# An antibody Fv against the toxin RelE

The surface this binder covers is built around a helix near the target's C-terminus. Leucine, isoleucine and phenylalanine side chains line that helix, with charged residues among them, and beside it lie a stretch of β-strand and a basic helix near the N-terminus. The target is the addiction module toxin RelE from unclassified Gammaproteobacteria, or possibly one domain of it.

Target sequence: MRIFKTKSFHRWAKCESVSDVMLKKAVNEITQGLIDADLGGGLLKKRVARQGEGKRSGFRILIAYRPTVRLIFLFGYAKNERDNIIQSELILLRDFSRHFLNDSDMEMQVRIKRGELIEVF

Starting Fv: VH: QVQLVQSGPEVKKPGASVKVSCKASGYFFDLFAISWVRQAPGQGLEWLGWIFIFPGSTNYAQKFQGRVTMTTDTSTSTASMELRSLRSDDTAVYYCARDVSGDDKDKSGKRPTWFDPWGQGTLVTVSS VL: DIQMTQSPVSLSASVGDRVTITCRASQSISKFLNWYQQKPGRAPKLLIYYTSTLHTGGPSRFSGRGSETEFSLTISSLQPEDFATYYCQQRYSSSTTFGQGTKLEIK

Predicted complex (target, then binder):
């Protein structure tokens, strides 16, 4: 299964010190069905603990996921910044999720070359 | 709280360029297009174009093709509109607005869209 | 481009009146029509989207209807804060256009 970050998520993760190790742990939990919400269209919400803190006060990450095919980290936010995703955001996030999950491998490679996606190894 | 806060008023001479900025907060900036609309004194609303941040597409109104450039800076959540070769009839208040999509689709699968919120506006005056 | 024609261009009315503003499209736009309210010196505000859906927190005295080429905005009982200019907007084509506006003034 191939794993990606959007350019936007990568920047957010750097600013908030969310490491690839933390992301790979989240991927492992997701593949085992340990998610916080299924938002439709392959879109998932997952809590990620801040270093030295419990998951309840940590980050929320939004992920496009199709089992065995690919997983894309789309956006992240801290719980103290916002409580929930508003409906207008959710509509667009579902559309992005479906789009990325339905892209061919060639189309995904074009996005990587453009810097829109970053592969996680 | 979703907000769009625009840069201050500008006074320019004919032939110059102006760049108006629009700083967004309170939402996922990359998800939504930003539209630019102007209003000449005592006149109605005129759309200039939009920029969709991801994948970075633009769509300019035909009237402004070649004179307008729209850009974004995702690190600062800021959209910018540059209008070149200014004329006196470019004097207007310039607004940014977030372009929002609804969940409802018509028979063709097209979603309704609208502008919410709008920035406070930036007065651009072009005079000799 | 799709032309949007509002009627009337201006209107004088009293508090408590029922007011109807119309918007006609030069071609069918299905139901992809929005209404904005603008007070002097202020940015426009979304009032109604998709012909008839009232924006969250908007006053229930505002209603919209129509389809295809003919649309209307109705204020059931005019309040002092409703004196403003109203714009319709089509979102059917990739190049959105606005009506010329209807100025609603106190009588």
């Amino acid at each position: 299964m191939r794993i990606f970050k959007t350019k936007s998520f990568h920047r957010w993760a750097k600013c908030e010190s969310v490491s690839d190790v933390m992301l790979k742990k989240a991927v492992n939990e997701i593949t085992q069905g340990l998610i916080d919400a299924d938002l439709g269209g392959g879109l998932l919400k997952k809590r990620v603990a801040r270093q030295g803190e419990g998951k309840r006060s940590g980050f929320r990450i939004l992920i496009a996921y199709r089992p065995t095919v690919r997983l894309i980290f789309l956006f992240g936010y801290a719980k103290n910044e916002r409580d929930n995703i508003i409906q207008s955001e959710l509509i667009l996030l579902r559309d992005f999720s479906r789009h990325f999950l339905n892209d061919s491998d060639m189309e995904m490679q074009v996005r990587i070359k453009r810097g829109e996606l970053i592969e996680v190894f | 709280q979703v907000q769009l806060v625009q840069s201050g008023p500008e006074v320019k001479k004919p032939g110059a360029s102006v760049k108006v900025s629009c700083k967004a907060s309170g939402y996922f900036f990359d998800l939504f297009a930003i539209s630019w609309v102007r209003q000449a004194p005592g006149q109605g609303l005129e759309w200039l174009g939009w920029i969709f941040i991801f994948p970075g597409s633009t769509n300019y109104a035909q009237k402004f093709q070649g004179r307008v450039t729209m850009t974004t800076d995702t690190s600062t959540s800021t959209a910018s509109m540059e209008l070149r070769s200014l004329r006196s009839d470019d004097t207007a208040v310039y607004y940014c607005a977030r372009d929002v999509s609804g969940d409802d689709k018509d028979k063709s699968g097209k979603r309704p869209t609208w502008f919410d919120p709008w920035g406070q506006g930036t007065l651009v005056t072009v005079s000799s | 481009d799709i032309q949007m024609t509002q009627s009337p261009v201006s209107l004088s009315a009293s508090v408590g009146d029922r007011v109807t503003i119309t918007c006609r499209a030069s071609q069918s736009i299905s139901k992809f029509l929005n209404w904005y309210q603008q007070k002097p010196g202020r940015a426009p505000k979304l009032l109604i989207y998709y012909t008839s859906t009232l924006h969250t927190g908007g006053p229930s005295r505002f209603s919209g209807r129509g389809s295809e080429t003919e649309f209307s905005l109705t204020i059931s009982s005019l309040q002092p804060e409703d004196f403003a200019t109203y714009y319709c907007q089509q979102r059917y084509s990739s190049s959105t256009t606005f009506g010329q506006g209807t100025k609603l003034e106190i009588k």

Binder residues are marked HC for heavy chain or LC for light chain, and unmarked residues belong to the target. Numbering is sequential along each chain and follows no antibody scheme. The structures and every shift in binding described here are computed, and none has been checked by experiment.

## Design 1: LC Arg91Ala

LC Arg91Ala ranks worse than the starting design. This CDR-L3 arginine has no lasting contact with the target, yet with alanine there the complex can no longer be modelled reliably. The contacts do not explain this, though the arginine may help support the neighbouring heavy-chain loops. The starting design remains the running best.

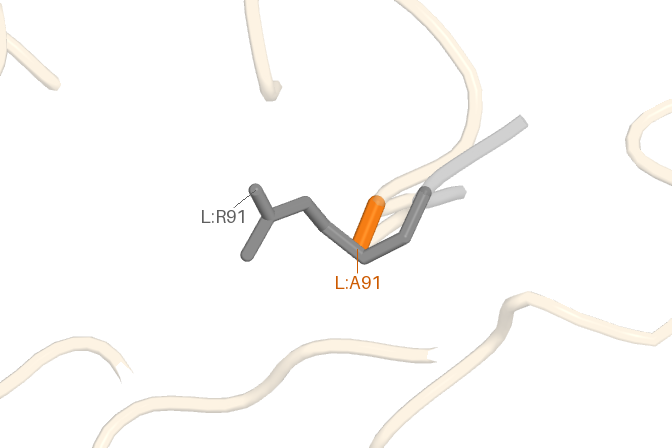
LC Arg91Ala, in the close-up colours of gray for the old side chain, orange for the new and blue for target residues, none of which is near enough to appear here. Dashes in these pictures mark polar contacts in a single prediction; the text goes by what most predictions agree on, which may be fewer bonds.

## Design 2: HC Ser57Ala

HC Ser57Ala is predicted to be deleterious. The serine sits in CDR-H2 without steadily touching the target, but removing its hydroxyl leaves the docking uncertain. No lost contact accounts for that, and the serine stays.

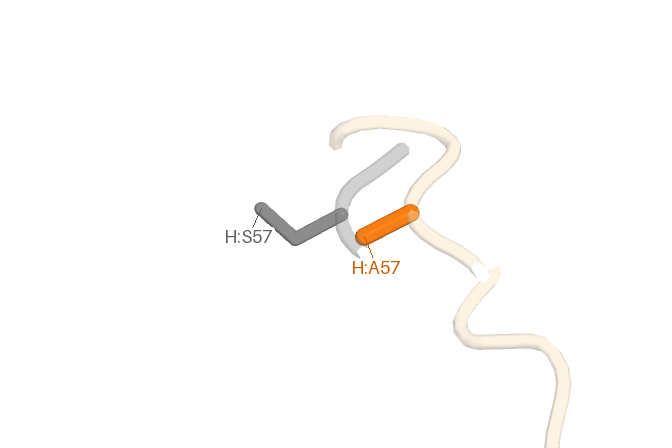
HC Ser57Ala, with no target residue close enough to draw.

## Design 3: HC Gly102Ser + HC Asp103Glu

With HC Gly102Ser + HC Asp103Glu, the Fv is predicted to bind more weakly. In the running best, both CDR-H3 residues meet Ile91 on the long helix, the glycine grazing it and the aspartate resting against it. The variant has no dependable binding mode. Replacing glycine could restrict the loop's backbone, but this pair cannot tell us which change is responsible, and neither is kept.

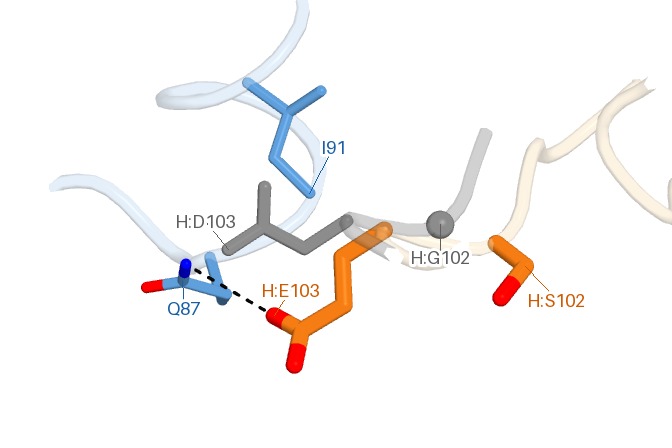
HC Gly102Ser + HC Asp103Glu beside target Gln87 and Ile91.

## Design 4: HC Ser101Val

The modelled interface improves with HC Ser101Val. The serine in CDR-H3 only brushes Ser88, Ile91 and Leu92, whereas valine packs against Ile91 and Leu92. A branched hydrocarbon probably suits these two aliphatic side chains better than a small hydroxyl does. Although HC Phe52 loses its contact with Phe96, this design becomes the running best.

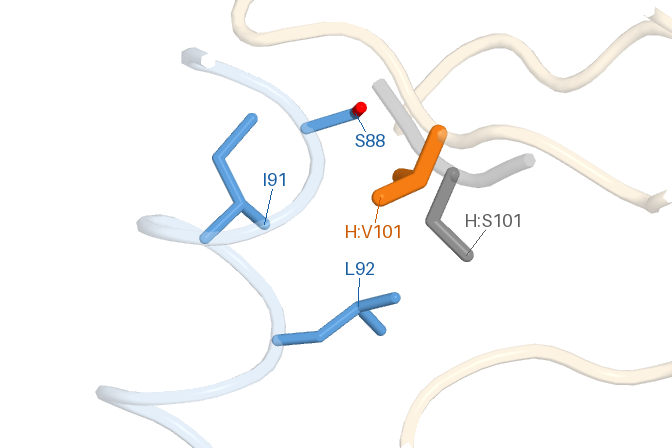
HC Ser101Val with target Ser88, Ile91 and Leu92.

## Design 5: HC Leu31Phe

HC Leu31Phe ranks far worse than the running best. The CDR-H1 leucine nestles between strand and helix, touching Phe75, Glu89, Leu92, Leu93 and Phe96. With phenylalanine, no convincing complex emerges. Both side chains are hydrophobic, so the likely trouble is that a larger, rigid ring does not fit this enclosed space. Leucine is retained.

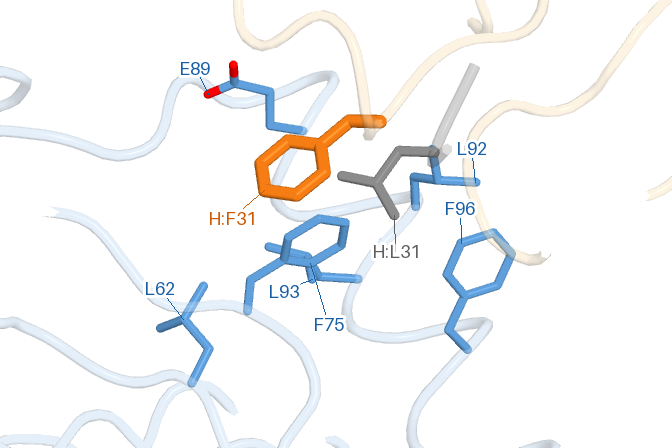
HC Leu31Phe among target Leu62, Phe75, Glu89, Leu92, Leu93 and Phe96.

## Design 6: HC Phe32Arg + HC Phe54His

HC Phe32Arg + HC Phe54His is predicted to be strongly deleterious. HC Phe32 lies along the helix at Ser88, Glu89 and Leu92, while HC Phe54 in CDR-H2 covers Phe96, Phe100 and Glu116. The variant cannot be placed on the target with any certainty. Making both side chains more polar plausibly sacrifices nonpolar packing, although their shares of the loss cannot be separated. Both phenylalanines stay.

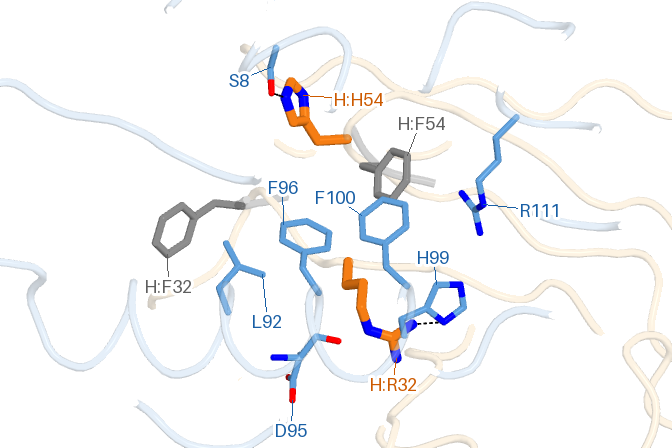
HC Phe32Arg + HC Phe54His with target Ser8, Leu92, Asp95, Phe96, His99, Phe100 and Arg111.

## Design 7: HC Leu31Arg + HC Val101Ile

HC Leu31Arg + HC Val101Ile is far inferior by the score. Before the change, the leucine fills its recess and the valine covers Ile91 and Leu92; afterwards the binding orientation is unresolved. Isoleucine adds just one carbon, whereas arginine brings a long, charged side chain into mostly hydrophobic surroundings. That makes the arginine the likelier culprit, but neither change is tested alone, and the pair is dropped.

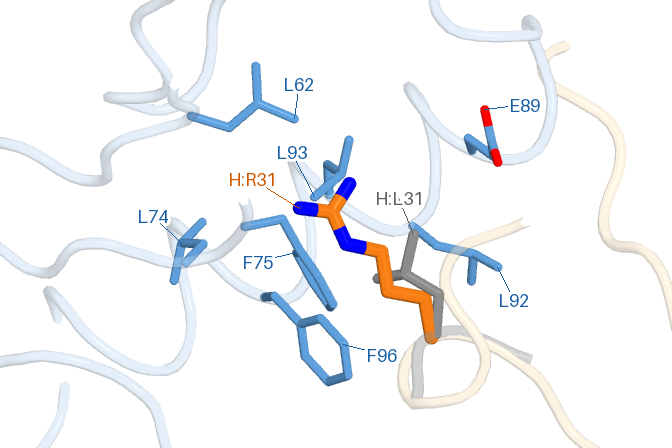
HC Leu31Arg, laid onto the earlier design's pose, with target Leu62, Leu74, Phe75, Glu89, Leu92, Leu93 and Phe96.

## Design 8: HC Phe54Asp + HC Arg111Glu

The modelled interface deteriorates sharply with HC Phe54Asp + HC Arg111Glu. In the running best, HC Phe54 meets Phe96 and Phe100, and HC Arg111 in CDR-H3 leans on Ile91 and forms a salt bridge with Asp95. The variant yields no trustworthy pose. In the old arrangement it would put one carboxylate against aromatic rings and another beside Asp95, and either could be costly. The running best is unchanged.

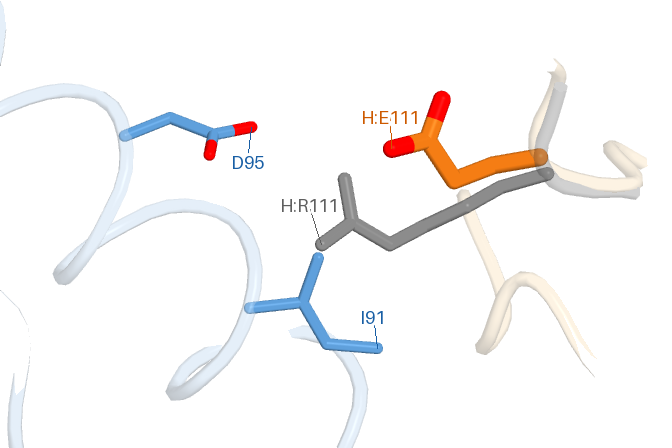
HC Arg111Glu, superimposed on the earlier design's pose, near target Ile91 and Asp95.

## Design 9: HC Phe32Ile

On its own, HC Phe32Ile gives an Fv predicted to bind much more weakly. The ring's packing against Ser88, Glu89 and Leu92 gives way to a complex too uncertain to interpret. Since isoleucine is also hydrophobic, the position appears to need the breadth or flatness of the ring, a reading consistent with design 6. Phenylalanine remains.

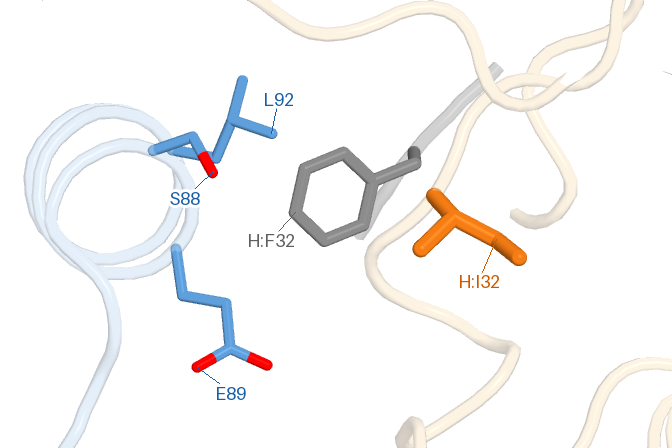
HC Phe32Ile, placed in the earlier design's pose, with target Ser88, Glu89 and Leu92.

## Design 10: HC Asp30Glu + HC Pro55Phe

HC Asp30Glu + HC Pro55Phe is predicted to be beneficial. In CDR-H1, the longer glutamate keeps the aspartate's hydrogen bond to Ser8 and reaches Arg11 to form a salt bridge, while giving up packing against Ser8 and Phe75. In CDR-H2, a proline with no consistent target contact becomes a ring lying against Phe96 and Phe100.

The neighbours adjust too. HC Phe52 regains Phe96 and HC Phe54 picks up Thr6 and Ser8, while HC Phe28 loses Leu62 and HC Leu31 loses Leu92 and Phe96. The salt bridge or the added aromatic packing could each explain the gain. Both changes enter the running best.

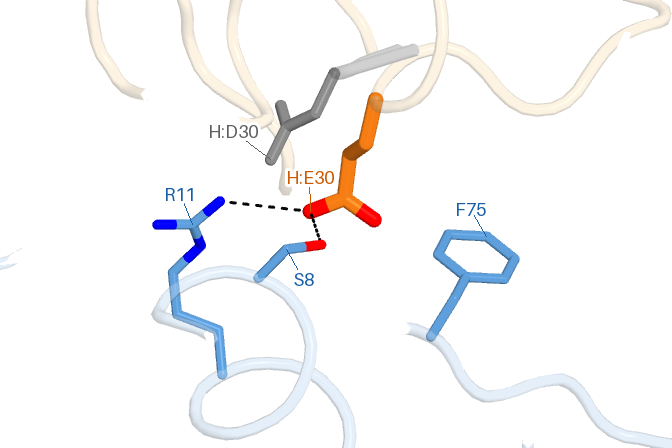
HC Asp30Glu with target Ser8, Arg11 and Phe75.

## Design 11: HC Glu30Asp

Reverting with HC Glu30Asp is predicted to be neutral. Aspartate holds the hydrogen bond to Ser8 and trades the Arg11 salt bridge for packing against Phe75. Either acid therefore seems to serve, which points to HC Pro55Phe as the main source of the gain in design 10. The running best keeps its glutamate.

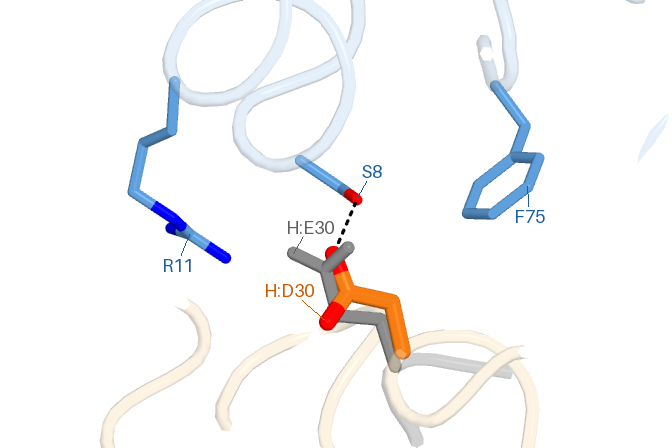
HC Glu30Asp next to target Ser8, Arg11 and Phe75.

## Design 12: HC Gly56Asp

HC Gly56Asp ranks better than the running best. Glycine offers the target no regular contact from this spot in CDR-H2, but aspartate forms a salt bridge with Lys7 on the N-terminal helix. Elsewhere, HC Lys105 is no longer close to the like-charged Arg98. The new ion pair is the most direct explanation, perhaps helped by reduced repulsion, and the change is carried forward.

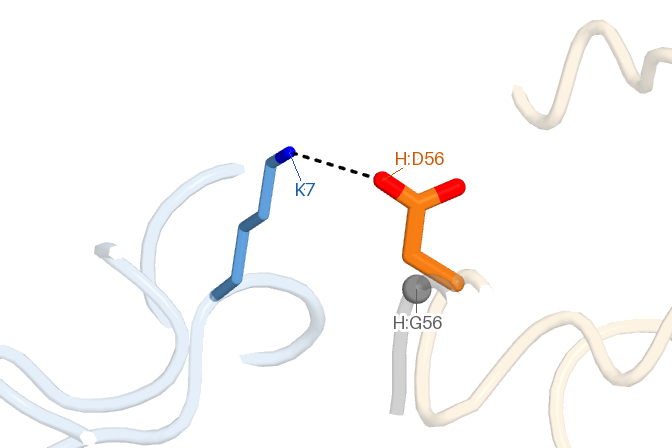
HC Gly56Asp and target Lys7.

## Design 13: HC Asp99Glu

HC Asp99Glu leaves the ranking essentially unchanged. Neither acid at this CDR-H3 position engages the target steadily, so the extra methylene seems to have little to offer. HC Glu30 gains a contact with Phe75, without evident benefit, and the running best retains HC Asp99.

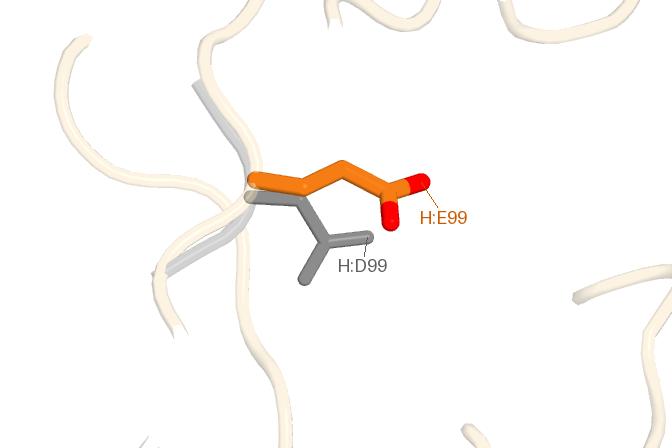
HC Asp99Glu, with no target residue within drawing range.

## Design 14: HC Leu31Lys + HC Phe55Leu

For HC Leu31Lys + HC Phe55Leu, predicted binding is much weaker. By this stage HC Leu31 touches Phe75, Glu89 and Leu93, and HC Phe55 rests on Phe96, His99 and Phe100. The variant finds no well-defined position on the target. Lysine would put a charge in the recess, echoing design 7, while leucine would shrink the aromatic contact. Either or both may be responsible, and neither is adopted.

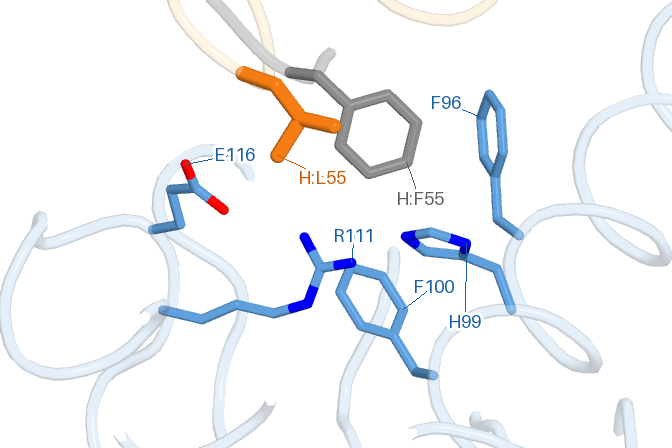
HC Phe55Leu, overlaid on the earlier design's pose, with target Phe96, His99, Phe100, Arg111 and Glu116.

## Design 15: HC Phe52Arg + HC Asp103Glu

HC Phe52Arg + HC Asp103Glu is superior by the score. The CDR-H2 phenylalanine's contact with Phe96 disappears, and the arginine establishes no steady replacement. Glutamate packs against Ile91 as aspartate did, and HC Lys105 again lies near Arg98. These contacts do not explain the improvement, and neither change can be credited alone.

The result does show that HC Glu103 can be accommodated. That casts suspicion on HC Gly102Ser in design 3, although the surrounding sequence has changed since then. The pair is carried forward.

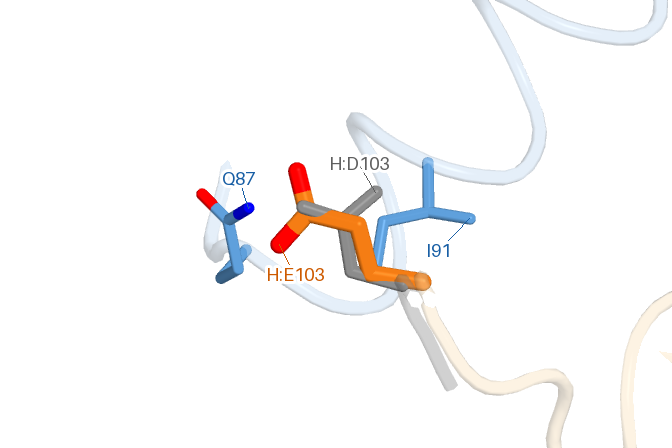
HC Asp103Glu alongside target Gln87 and Ile91.

## The overall best design

Design 15 is the best of the run. It ranks far better than the start, and its interface is modelled with confidence. It carries HC Asp30Glu + HC Phe52Arg + HC Pro55Phe + HC Gly56Asp + HC Ser101Val + HC Asp103Glu, with the light chain unaltered.

Final Fv: VH: QVQLVQSGPEVKKPGASVKVSCKASGYFFELFAISWVRQAPGQGLEWLGWIRIFFDSTNYAQKFQGRVTMTTDTSTSTASMELRSLRSDDTAVYYCARDVVGEDKDKSGKRPTWFDPWGQGTLVTVSS VL: DIQMTQSPVSLSASVGDRVTITCRASQSISKFLNWYQQKPGRAPKLLIYYTSTLHTGGPSRFSGRGSETEFSLTISSLQPEDFATYYCQQRYSSSTTFGQGTKLEIK

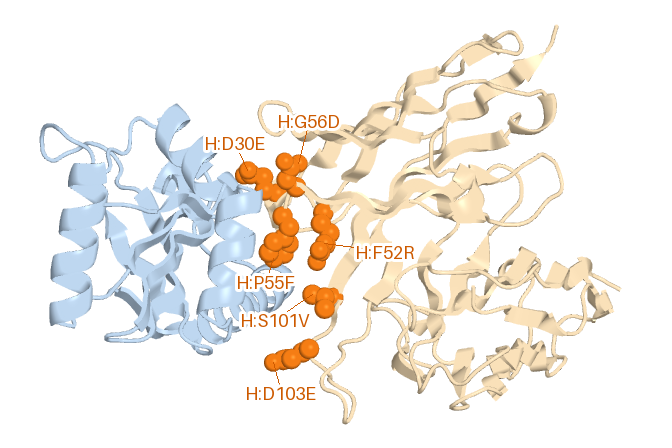
The whole final complex, with the target in pale blue, the binder in pale orange and side chains that differ from the start as orange spheres.

## What this target wants from a binder

The predictions favor close nonpolar packing along the long helix and adjoining strand, supplied here by the heavy chain. HC Phe28 covers Phe75, Tyr77, Arg82 and Glu89 and makes a backbone hydrogen bond with Glu89, though it is never varied. Beside it, the models prefer leucine at HC 31, against Phe75 and Leu93, and phenylalanine at HC 32, over Ser88, Glu89 and Leu92. Valine at HC 101 suits Ile91 and Leu92, and aromatic rings at HC 54 and HC 55 suit Phe96 and Phe100.

Around that core, the predictions favor complementary polar groups: an aspartate at HC 56 for Lys7, and either acid at HC 30 for Ser8. HC Arg111 pairs with Asp95 and seems worth keeping, although its only replacement comes with a second change.

The clearest things to avoid are a bulky ring at HC 31 and isoleucine in place of the ring at HC 32. Paired changes also argue, less directly, against charged or polar side chains at HC 31, HC 32 and HC 54. Even residues without steady target contacts deserve care, since alanine at either LC Arg91 or HC Ser57 is predicted to weaken binding.